Refining a minibinder against a bacterial Hpt domain-containing protein

Target, a bacterial Hpt domain-containing protein: MTGDGLSSPVDLSYLQEYTDGDTEMIASLLDVFRETVSESLEVLKSAIQDPSMASWKSAAHKLKGAAGYVGATHMKALCDTAQNMDEGTLEEKQARFNEILYSYERVTLFLKERKL

Starting binder: MDFEKRAEELRKRIRKSSADPKEKKRLFKFVEGVMKFVDRIAEMQQSGGSSDEDKEEIKKLEERAEDMISFVELAFERVEKKAKEEKEKRRRRR

Computed backbone of the complex, before any changes:
Amino acid sequence: MTGDGLSSPVDLSYLQEYTDGDTEMIASLLDVFRETVSESLEVLKSAIQDPSMASWKSAAHKLKGAAGYVGATHMKALCDTAQNMDEGTLEEKQARFNEILYSYERVTLFLKERKL
Amino acid sequence: MDFEKRAEELRKRIRKSSADPKEKKRLFKFVEGVMKFVDRIAEMQQSGGSSDEDKEEIKKLEERAEDMISFVELAFERVEKKAKEEKEKRRRRR
């Protein structure tokens, strides 16, 4: 059992730096983050079955930007990988989606624990 | 990257929008926050050394500024979508 986990799911210093610690502004930005991710995950999931990669790449791009702004760098990296897929089997897309969903669940729990 | 030009174009779009005035005020505040961060980057570039470490840090800060302004643009799109949905909801009542 290792006690040296690499990083938290979110680096909150990003949000604090952007907003100068303005709690109302942080809350507003996190509302946008959650709404954007929720919508984009639905699109990404629907795009698994779509042979065109356009909706998949577009949703991955929005997820990547959302993760980047809140300091969710692991989630951002997963979304970047998904965005750069030029093609993918149903199984490959499902795996990328599941990884992103799991990383978002970690972000959500982290924020909830801090009443954000 | 010209964040000032992009922010000004976004401000113009927000100003012309018929969205809720409270939401527009919040969006202008978000744009202001982005530009404060961009101004700090410019100050670091003017007063900082030209070491490889300084250049790498400035690059990371610029990527973060891009992430932030991109989200303000998305927040504006959501405010516009919400305004459209409220208009459609009123039509469906009676």
């Amino acid at each position: 059992m290792t006690g040296d986990g690499l990083s938290s799911p979110v680096d909150l210093s990003y949000l604090q730096e952007y907003t100068d610690g303005d709690t109302e502004m942080i809350a507003s930005l996190l509302d946008v983050f959650r709404e954007t991710v929720s919508e984009s995950l639905e699109v990404l999931k629907s795009a698994i079955q779509d042979p065109s990669m356009a909706s998949w790449k577009s949703a991955a791009h929005k997820l990547k930007g959302a993760a980047g702004y809140v300091g969710a760098t692991h989630m951002k990296a997963l979304c970047d990988t998904a965005q750069n897929m030029d093609e993918g089997t149903l199984e490959e897309k499902q795996a990328r989606f599941n990884e992103i969903l799991y990383s978002y669940e970690r972000v959500t729990l982290f924020l909830k624990e801090r009443k954000l | 990257m010209d964040f000032e030009k992009r922010a000004e174009e976004l401000r113009k779009r927000i100003r012309k929008s018929s969205a809720d005035p409270k939401e527009k005020k919040r969006l202008f505040k978000f744009v202001e926050g982005v530009m404060k961060f961009v101004d700090r980057i410019a100050e670091m570039q003017q007063s900082g050394g030209s070491s490889d470490e300084d250049k790498e840090e400035i690059k990371k800060l610029e990527e973060r500024a891009e992430d932030m302004i991109s989200f303000v643009e998305l927040a504006f799109e959501r405010v516009e979508k919400k305004a459209k949905e409220e208009k459609e909801k009123r039509r469906r009542r009676r």

Every structure and outcome here reflects how a prediction model sees the interface, not a laboratory measurement.

The first step is F71->Y in the binder's third helix, where the phenylalanine lies against target V32, T36, A66 and Y69. The variant is predicted to bind worse than the starting design, which remains the running best. The model cannot place it with confidence; perhaps this largely nonpolar patch has no good place for the added hydroxyl.

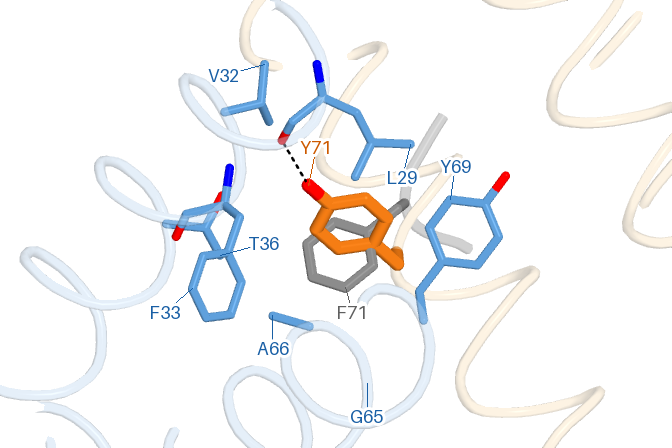
F71->Y, with the old side chain in gray, the new one in orange, and target residues including V32, T36, A66 and Y69 in blue. Each close-up shows one of several predicted models, with close polar atoms joined by dashes; the text goes by what most predictions agree on, which may be fewer bonds.

Next comes F30->L + F37->G + R40->H + R78->E. Binder F30 rests on target M25, S28 and L29, and F37 on target E17 and Y18, while R40 pairs with target E17 and R78 with target E35 and E39. The result is a poorer predicted binder. Its placement is uncertain, though removing two rings and reversing a charge beside two glutamates could each contribute.

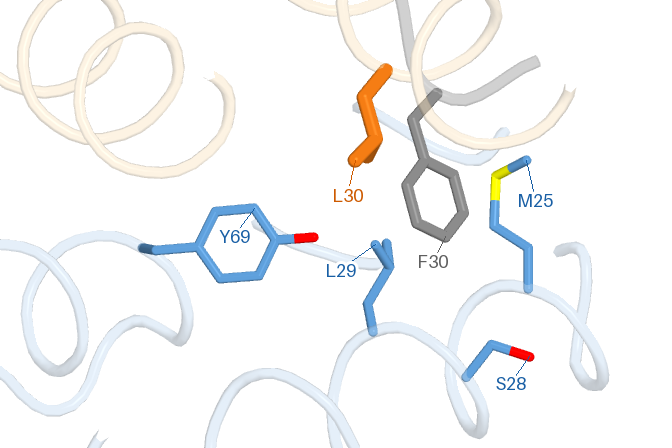
F30->L beside target M25, S28, L29 and Y69.

K29->R + K36->L + F37->S + F71->M replaces two lysines, paired with target D22 and D20 respectively, and the rings on target Y18 and Y69. Together these edits are expected to hurt. Both salt bridges go, binder S37 finds no lasting partner, and M71 touches only target L29 and Y69. The cost is probably spread over several positions.

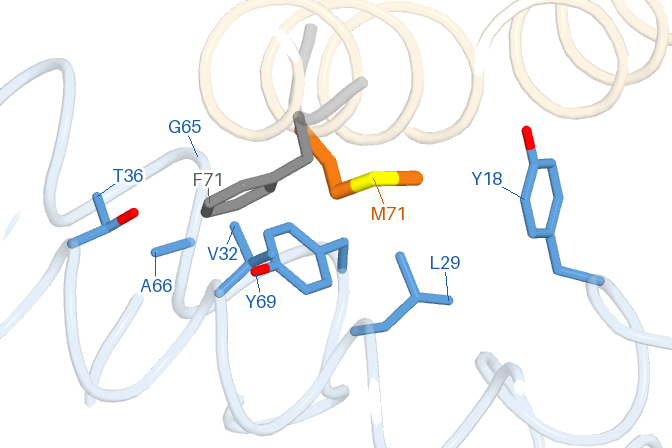
F71->M among target L29, V32, T36, A66 and Y69.

In F30->Y + D67->E + R78->S, the old F30 covers target M25, S28 and L29, D67 touches target G68 and pairs with K76, and R78 bridges to target E35 and E39. By the model, this variant is less likely to bind. No reliable arrangement emerges, so the contacts cannot say why.

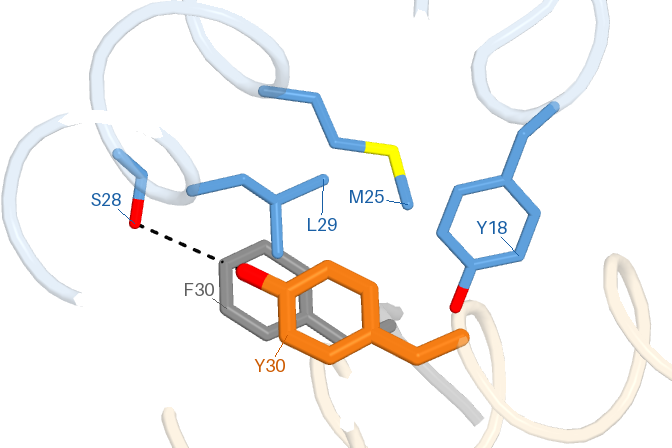
F30->Y near target Y18, M25, S28 and L29.

M68->Q puts an amide in place of a methionine that leans on target Y18. Predicted binding is about the same, and the edit is not kept. The glutamine touches target Y18 and Y69, suggesting that this position tolerates a polar side chain.

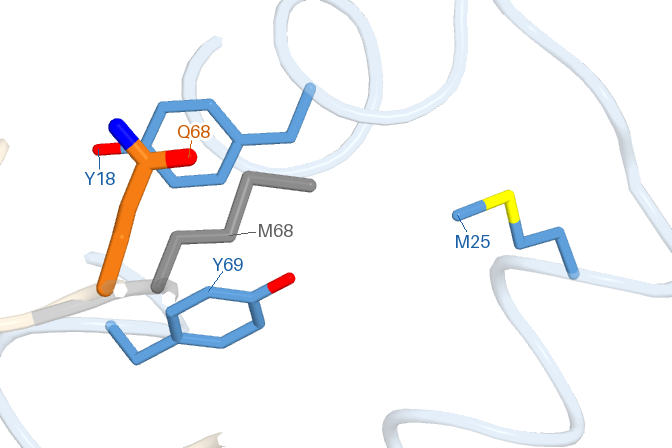
M68->Q with target Y18, M25 and Y69.

F30->M, in the binder's second helix, swaps the ring on target M25, S28 and L29 for a flexible chain. The design is predicted to bind far better and becomes the running best. The binder shifts, with M30 lying against target L29 and Y69 and its backbone hydrogen-bonding to that tyrosine. Binder R26 reaches target L29 and V32, and K29 reaches target Y18, although the salt bridges to target D20 and D22 open. Methionine probably lets the helix settle where a rigid ring would not.

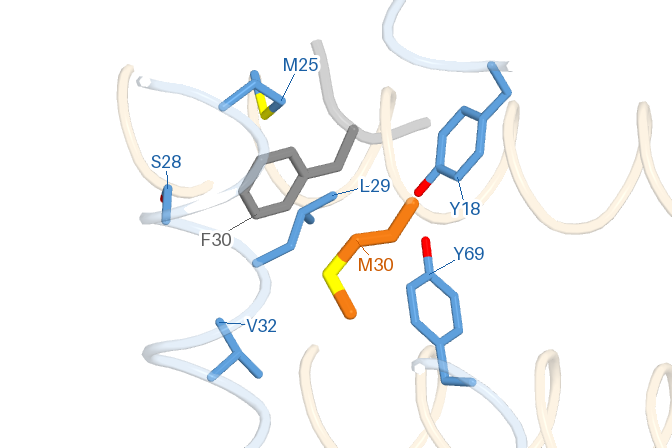
F30->M near target M25, S28, L29 and Y69.

On that background comes K29->R + V34->I + R78->A. Binder K29 lies across target Y18, T19 and M25, V34 grazes target Y69, and R78 engages target E35, T36 and E39. This is a far poorer predicted binder. R29 pairs with target D22, but I34 and A78 hold nothing, and the binder moves, losing backbone hydrogen bonds to target Y14 and Y69. Either the movement or the missing arginine could be responsible.

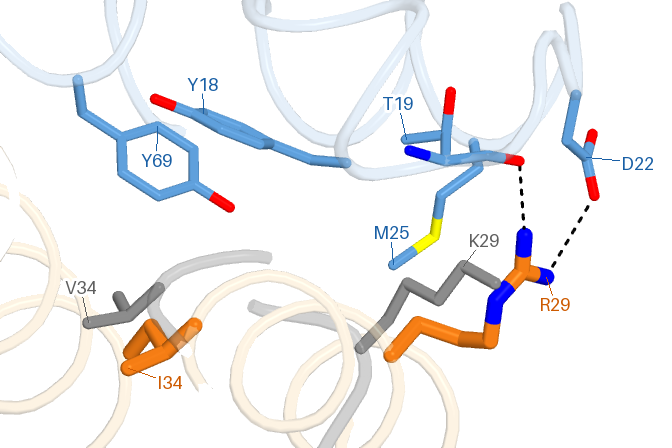
K29->R + V34->I with target Y18, T19, D22, M25 and Y69.

R26->M + K36->Y + S70->A + L74->N alters an arginine that hydrogen-bonds to target S28 and lies along L29 and V32. Binder K36 only brushes target Y14 and Y18, S70 skims target H61, and L74 rests on target K62. Predicted binding is worse. M26 keeps the packing and Y36 hydrogen-bonds to target E17, but the backbone of binder G33 and F37 lets go of target Y14, which may outweigh the gain.

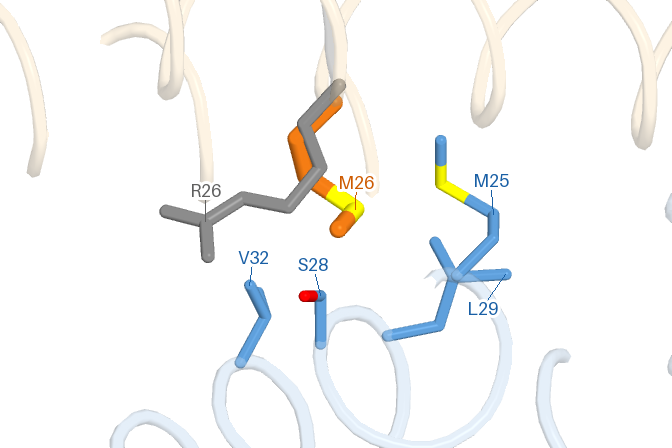
R26->M alongside target M25, S28, L29 and V32.

G33->A adds a methyl group where the binder's backbone hydrogen-bonds to target Y14. The model finds the variant far less likely to bind. The alanine meets target Y18, while the backbone bonds to target Y14 and Y69 disappear and binder K29 leaves target Y18 and T19. The helix seems to pass too close here to accommodate a side chain.

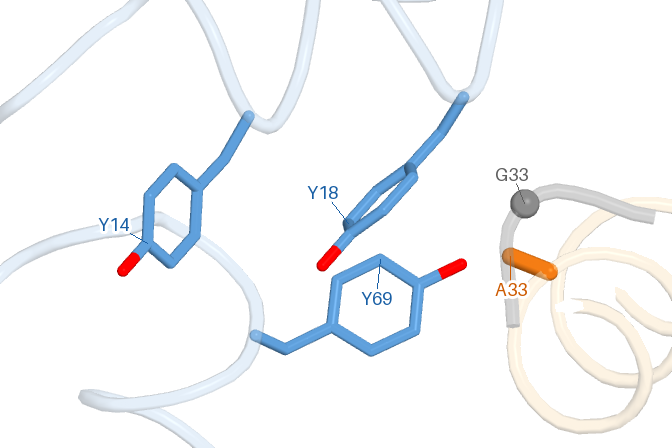
G33->A beside target Y14, Y18 and Y69.

The next step is E32->W + V34->F + M68->F + F71->L. Binder E32 and V34 lightly touch target Y18 and Y69 respectively, M68 sits on target Y14 and Y69, and F71 nestles among target V32, F33, T36, G65, A66 and Y69. The combination is expected to hurt badly. The binder shifts, W32 and F34 find no stable contact, and L71 misses target F33 and G65. An underfilled pocket is one possible cause, added bulk elsewhere another.

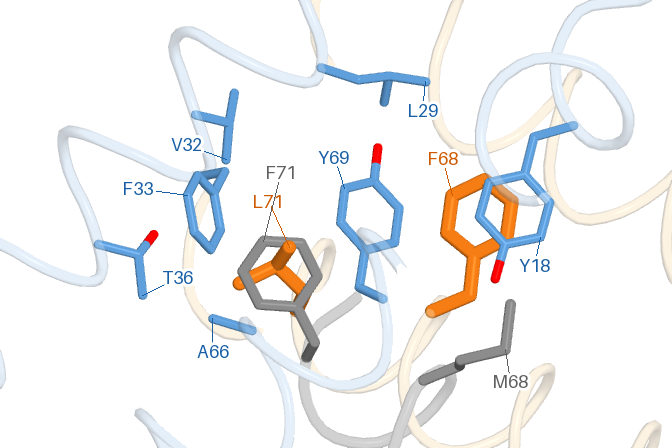
M68->F + F71->L with target Y18, V32, F33, T36, A66 and Y69.

M68->S + S70->T + R78->F + K82->R runs along the third helix. Beforehand, M68 contacts target Y14 and Y69, S70 grazes target H61, R78 engages target E35, T36 and E39, and K82 has no regular partner. This is a better predicted binder, and all four edits are carried forward. In a shifted pose, S68 hydrogen-bonds to target Y18, T70 meets target H61 and G65, F78 covers target E35 and T36, and R82 pairs with target E35. The ring may supply packing while R82 takes over the charge pairing, but no single edit can be credited.

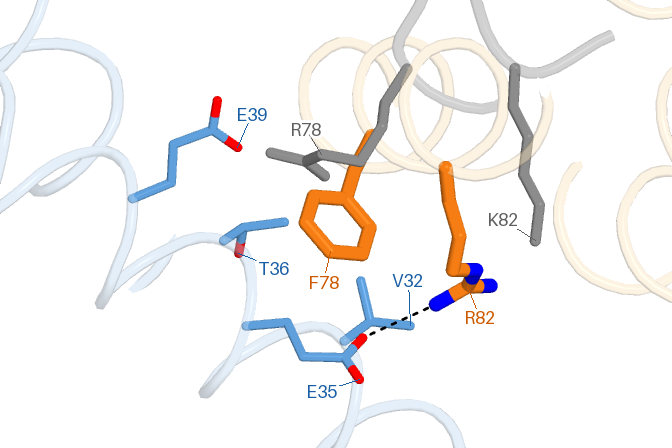
R78->F + K82->R near target V32, E35, T36 and E39.

D67->L replaces an aspartate that sits over target G65 and G68 and forms a salt bridge with target K76. The design is predicted to bind far worse. Leucine keeps those neighbors and adds target K64, but cannot pair with a lysine, so charge appears to matter more here than extra packing.

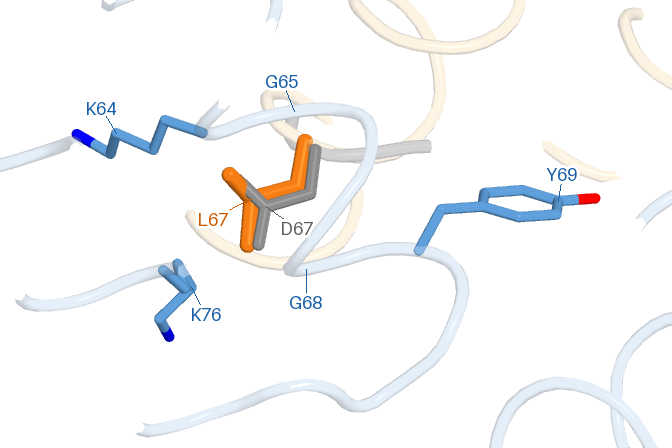
D67->L among target K64, G65, G68 and K76.

With F37->T, the ring resting on target Y18 becomes a short, branched side chain. The edit is expected to hurt. Threonine scarcely reaches the tyrosine, and binder S68 stops packing against it too, probably leaving it too poorly covered.

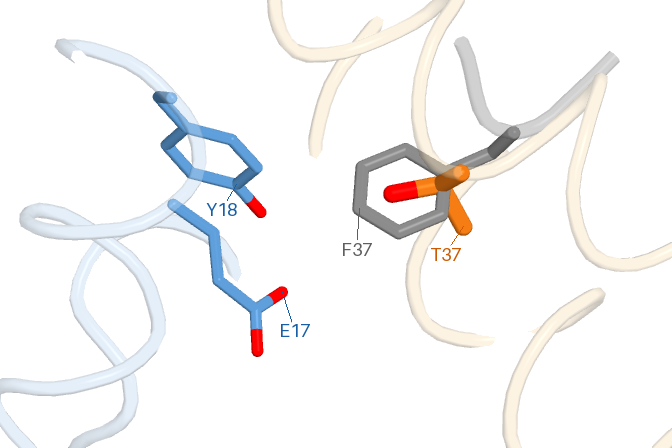
F37->T beside target E17 and Y18.

R26->I removes an arginine that touches target M25 and hydrogen-bonds to target S28. By the model, binding is about as likely as before, and the running best keeps its arginine. Isoleucine lies against both residues, suggesting that nonpolar contact can stand in for the hydrogen bond.

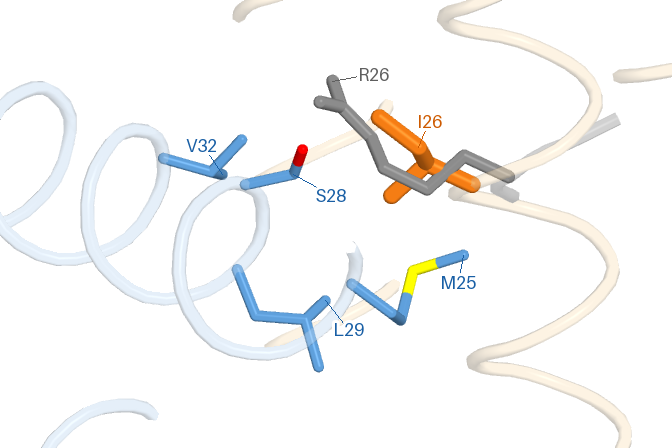
R26->I with target M25, S28, L29 and V32.

A75->V enlarges a side chain that only just reaches target V32. The variant is predicted to bind better and takes over as the running best. Valine now sits against target V32, plausibly filling a small gap. Binder R26 also regains target L29 and V32, while F71 gives up its contact with the latter.

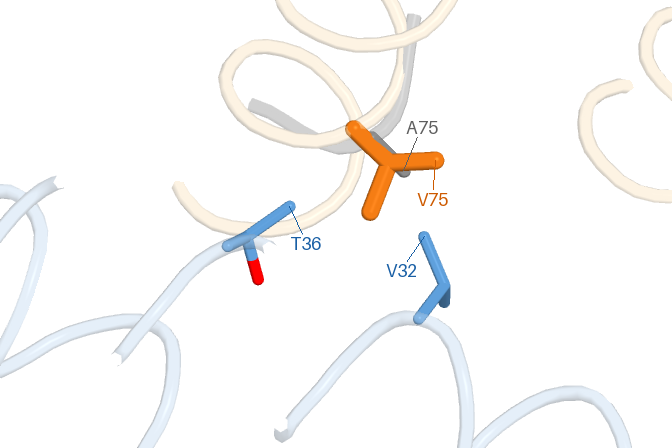
A75->V next to target V32 and T36.

In R26->L + R64->F + F71->W + R82->N, the old R26 spans target M25, S28, L29 and V32, and R64 touches target Y14 and pairs with E17. F71 contacts target F33, A66 and Y69, and R82 brushes target E35. The outcome is a far poorer predicted binder. W71 adds a hydrogen bond to target T36, but the polar links to target S28 and E17 vanish, and binder D67 moves from target G65, G68 and K76 toward K64. Any of these changes might contribute.

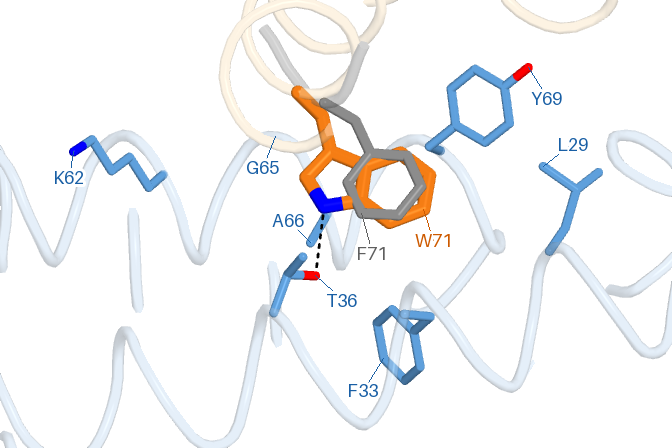
F71->W with target F33, T36, G65, A66 and Y69.

F71->W is then made alone, replacing the ring on target F33, A66 and Y69. It too is far less likely to bind, by the model. Tryptophan adds target T36 and G65, yet binder T70 loses target G65 and R26 loses target V32. The larger ring may wedge the surfaces apart, which could also account for much of the previous step.

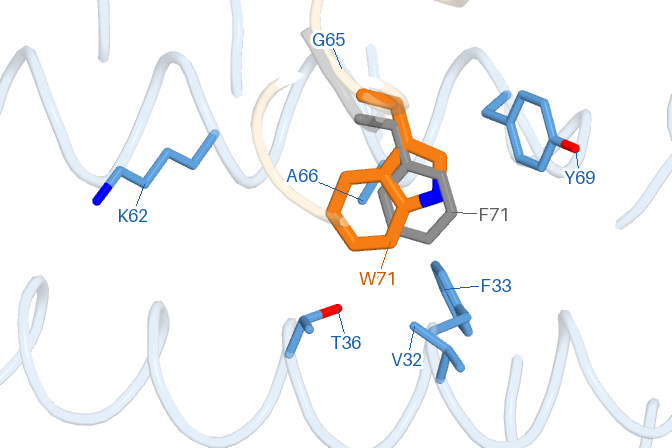
F71->W amid target V32, F33, T36, G65, A66 and Y69.

K36->Y + R64->I + E77->D changes three residues that form salt bridges, with target D20, E17 and K62 respectively. Predicted binding is far worse. Y36 leans on target E17, I64 hardly reaches the target, and the shorter D77 has no steady partner. Losing all three bridges is the likely cause, though their shares cannot be separated.

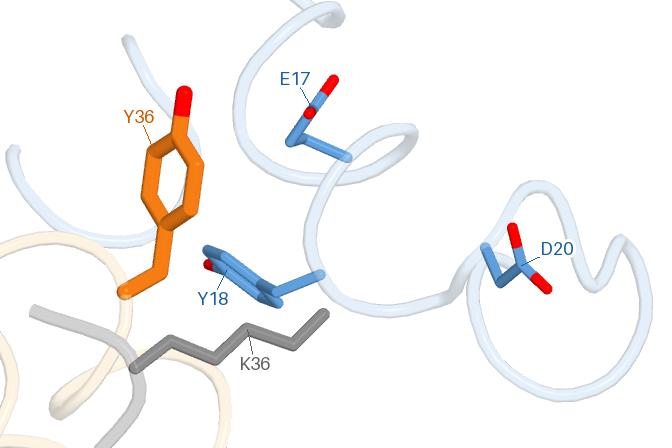
K36->Y near target E17, Y18 and D20.

F37->L + K60->H + E63->S changes the ring on target Y18, a lysine without a lasting contact, and a glutamate that grazes target K76. The design is predicted to bind better, and the edits are kept. L37 still covers target Y18, H60 hydrogen-bonds to target Y14, and S63 to target K76. Binder R40 pairs with target E17, and R64 replaces S68 in bonding to target Y18. The added polar contacts may explain the gain, though no edit is isolated.

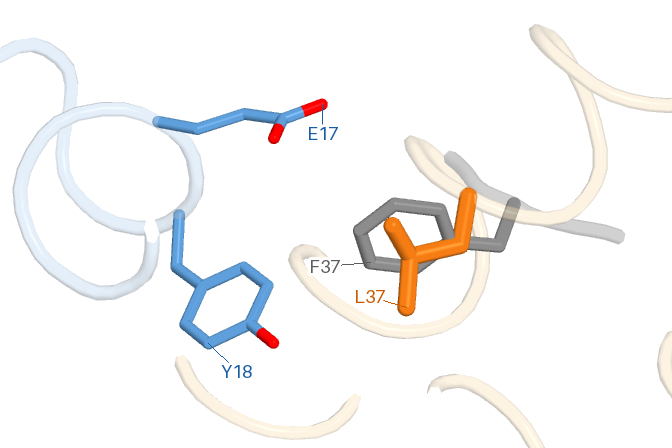
F37->L beside target E17 and Y18.

This design is the overall best and is predicted to bind far better than the start, with a confidently modelled interface. It carries F30->M + F37->L + K60->H + E63->S + M68->S + S70->T + A75->V + R78->F + K82->R.

Final binder: MDFEKRAEELRKRIRKSSADPKEKKRLFKMVEGVMKLVDRIAEMQQSGGSSDEDKEEIKHLESRAEDSITFVELVFEFVEKRAKEEKEKRRRRR

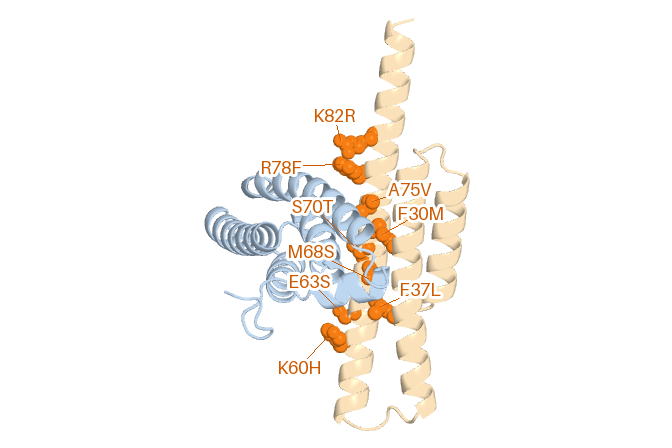
The whole final complex, with the target in pale blue, the binder in pale orange, and side chains that differ from the start as orange spheres.

Against this target, the predictions favor a closely fitted nonpolar center built from the binder's second and third helices. Binder position 71 does best with phenylalanine against target F33, A66 and Y69, position 30 with methionine against target L29 and Y69, and position 75 with valine against target V32. Glycine is preferred at binder position 33, and 37 seems to need a hydrophobic side chain long enough to cover target Y18.

Around that center they favor complementary charges, most clearly binder D67 opposite target K76. Binder K36 facing target D20, R40 and R64 facing target E17, E77 facing target K62, and R82 facing target E35 fit the same pattern, but their support comes only from combined edits. That also holds for the hydrogen bonds of binder H60 and S63 and the packing of T70 and F78. Binder positions 26 and 68 allow some variation. What the predictions discourage is tyrosine or tryptophan at 71, even a methyl group at 33, a short polar residue at 37, and trading salt bridges for extra hydrophobic contact.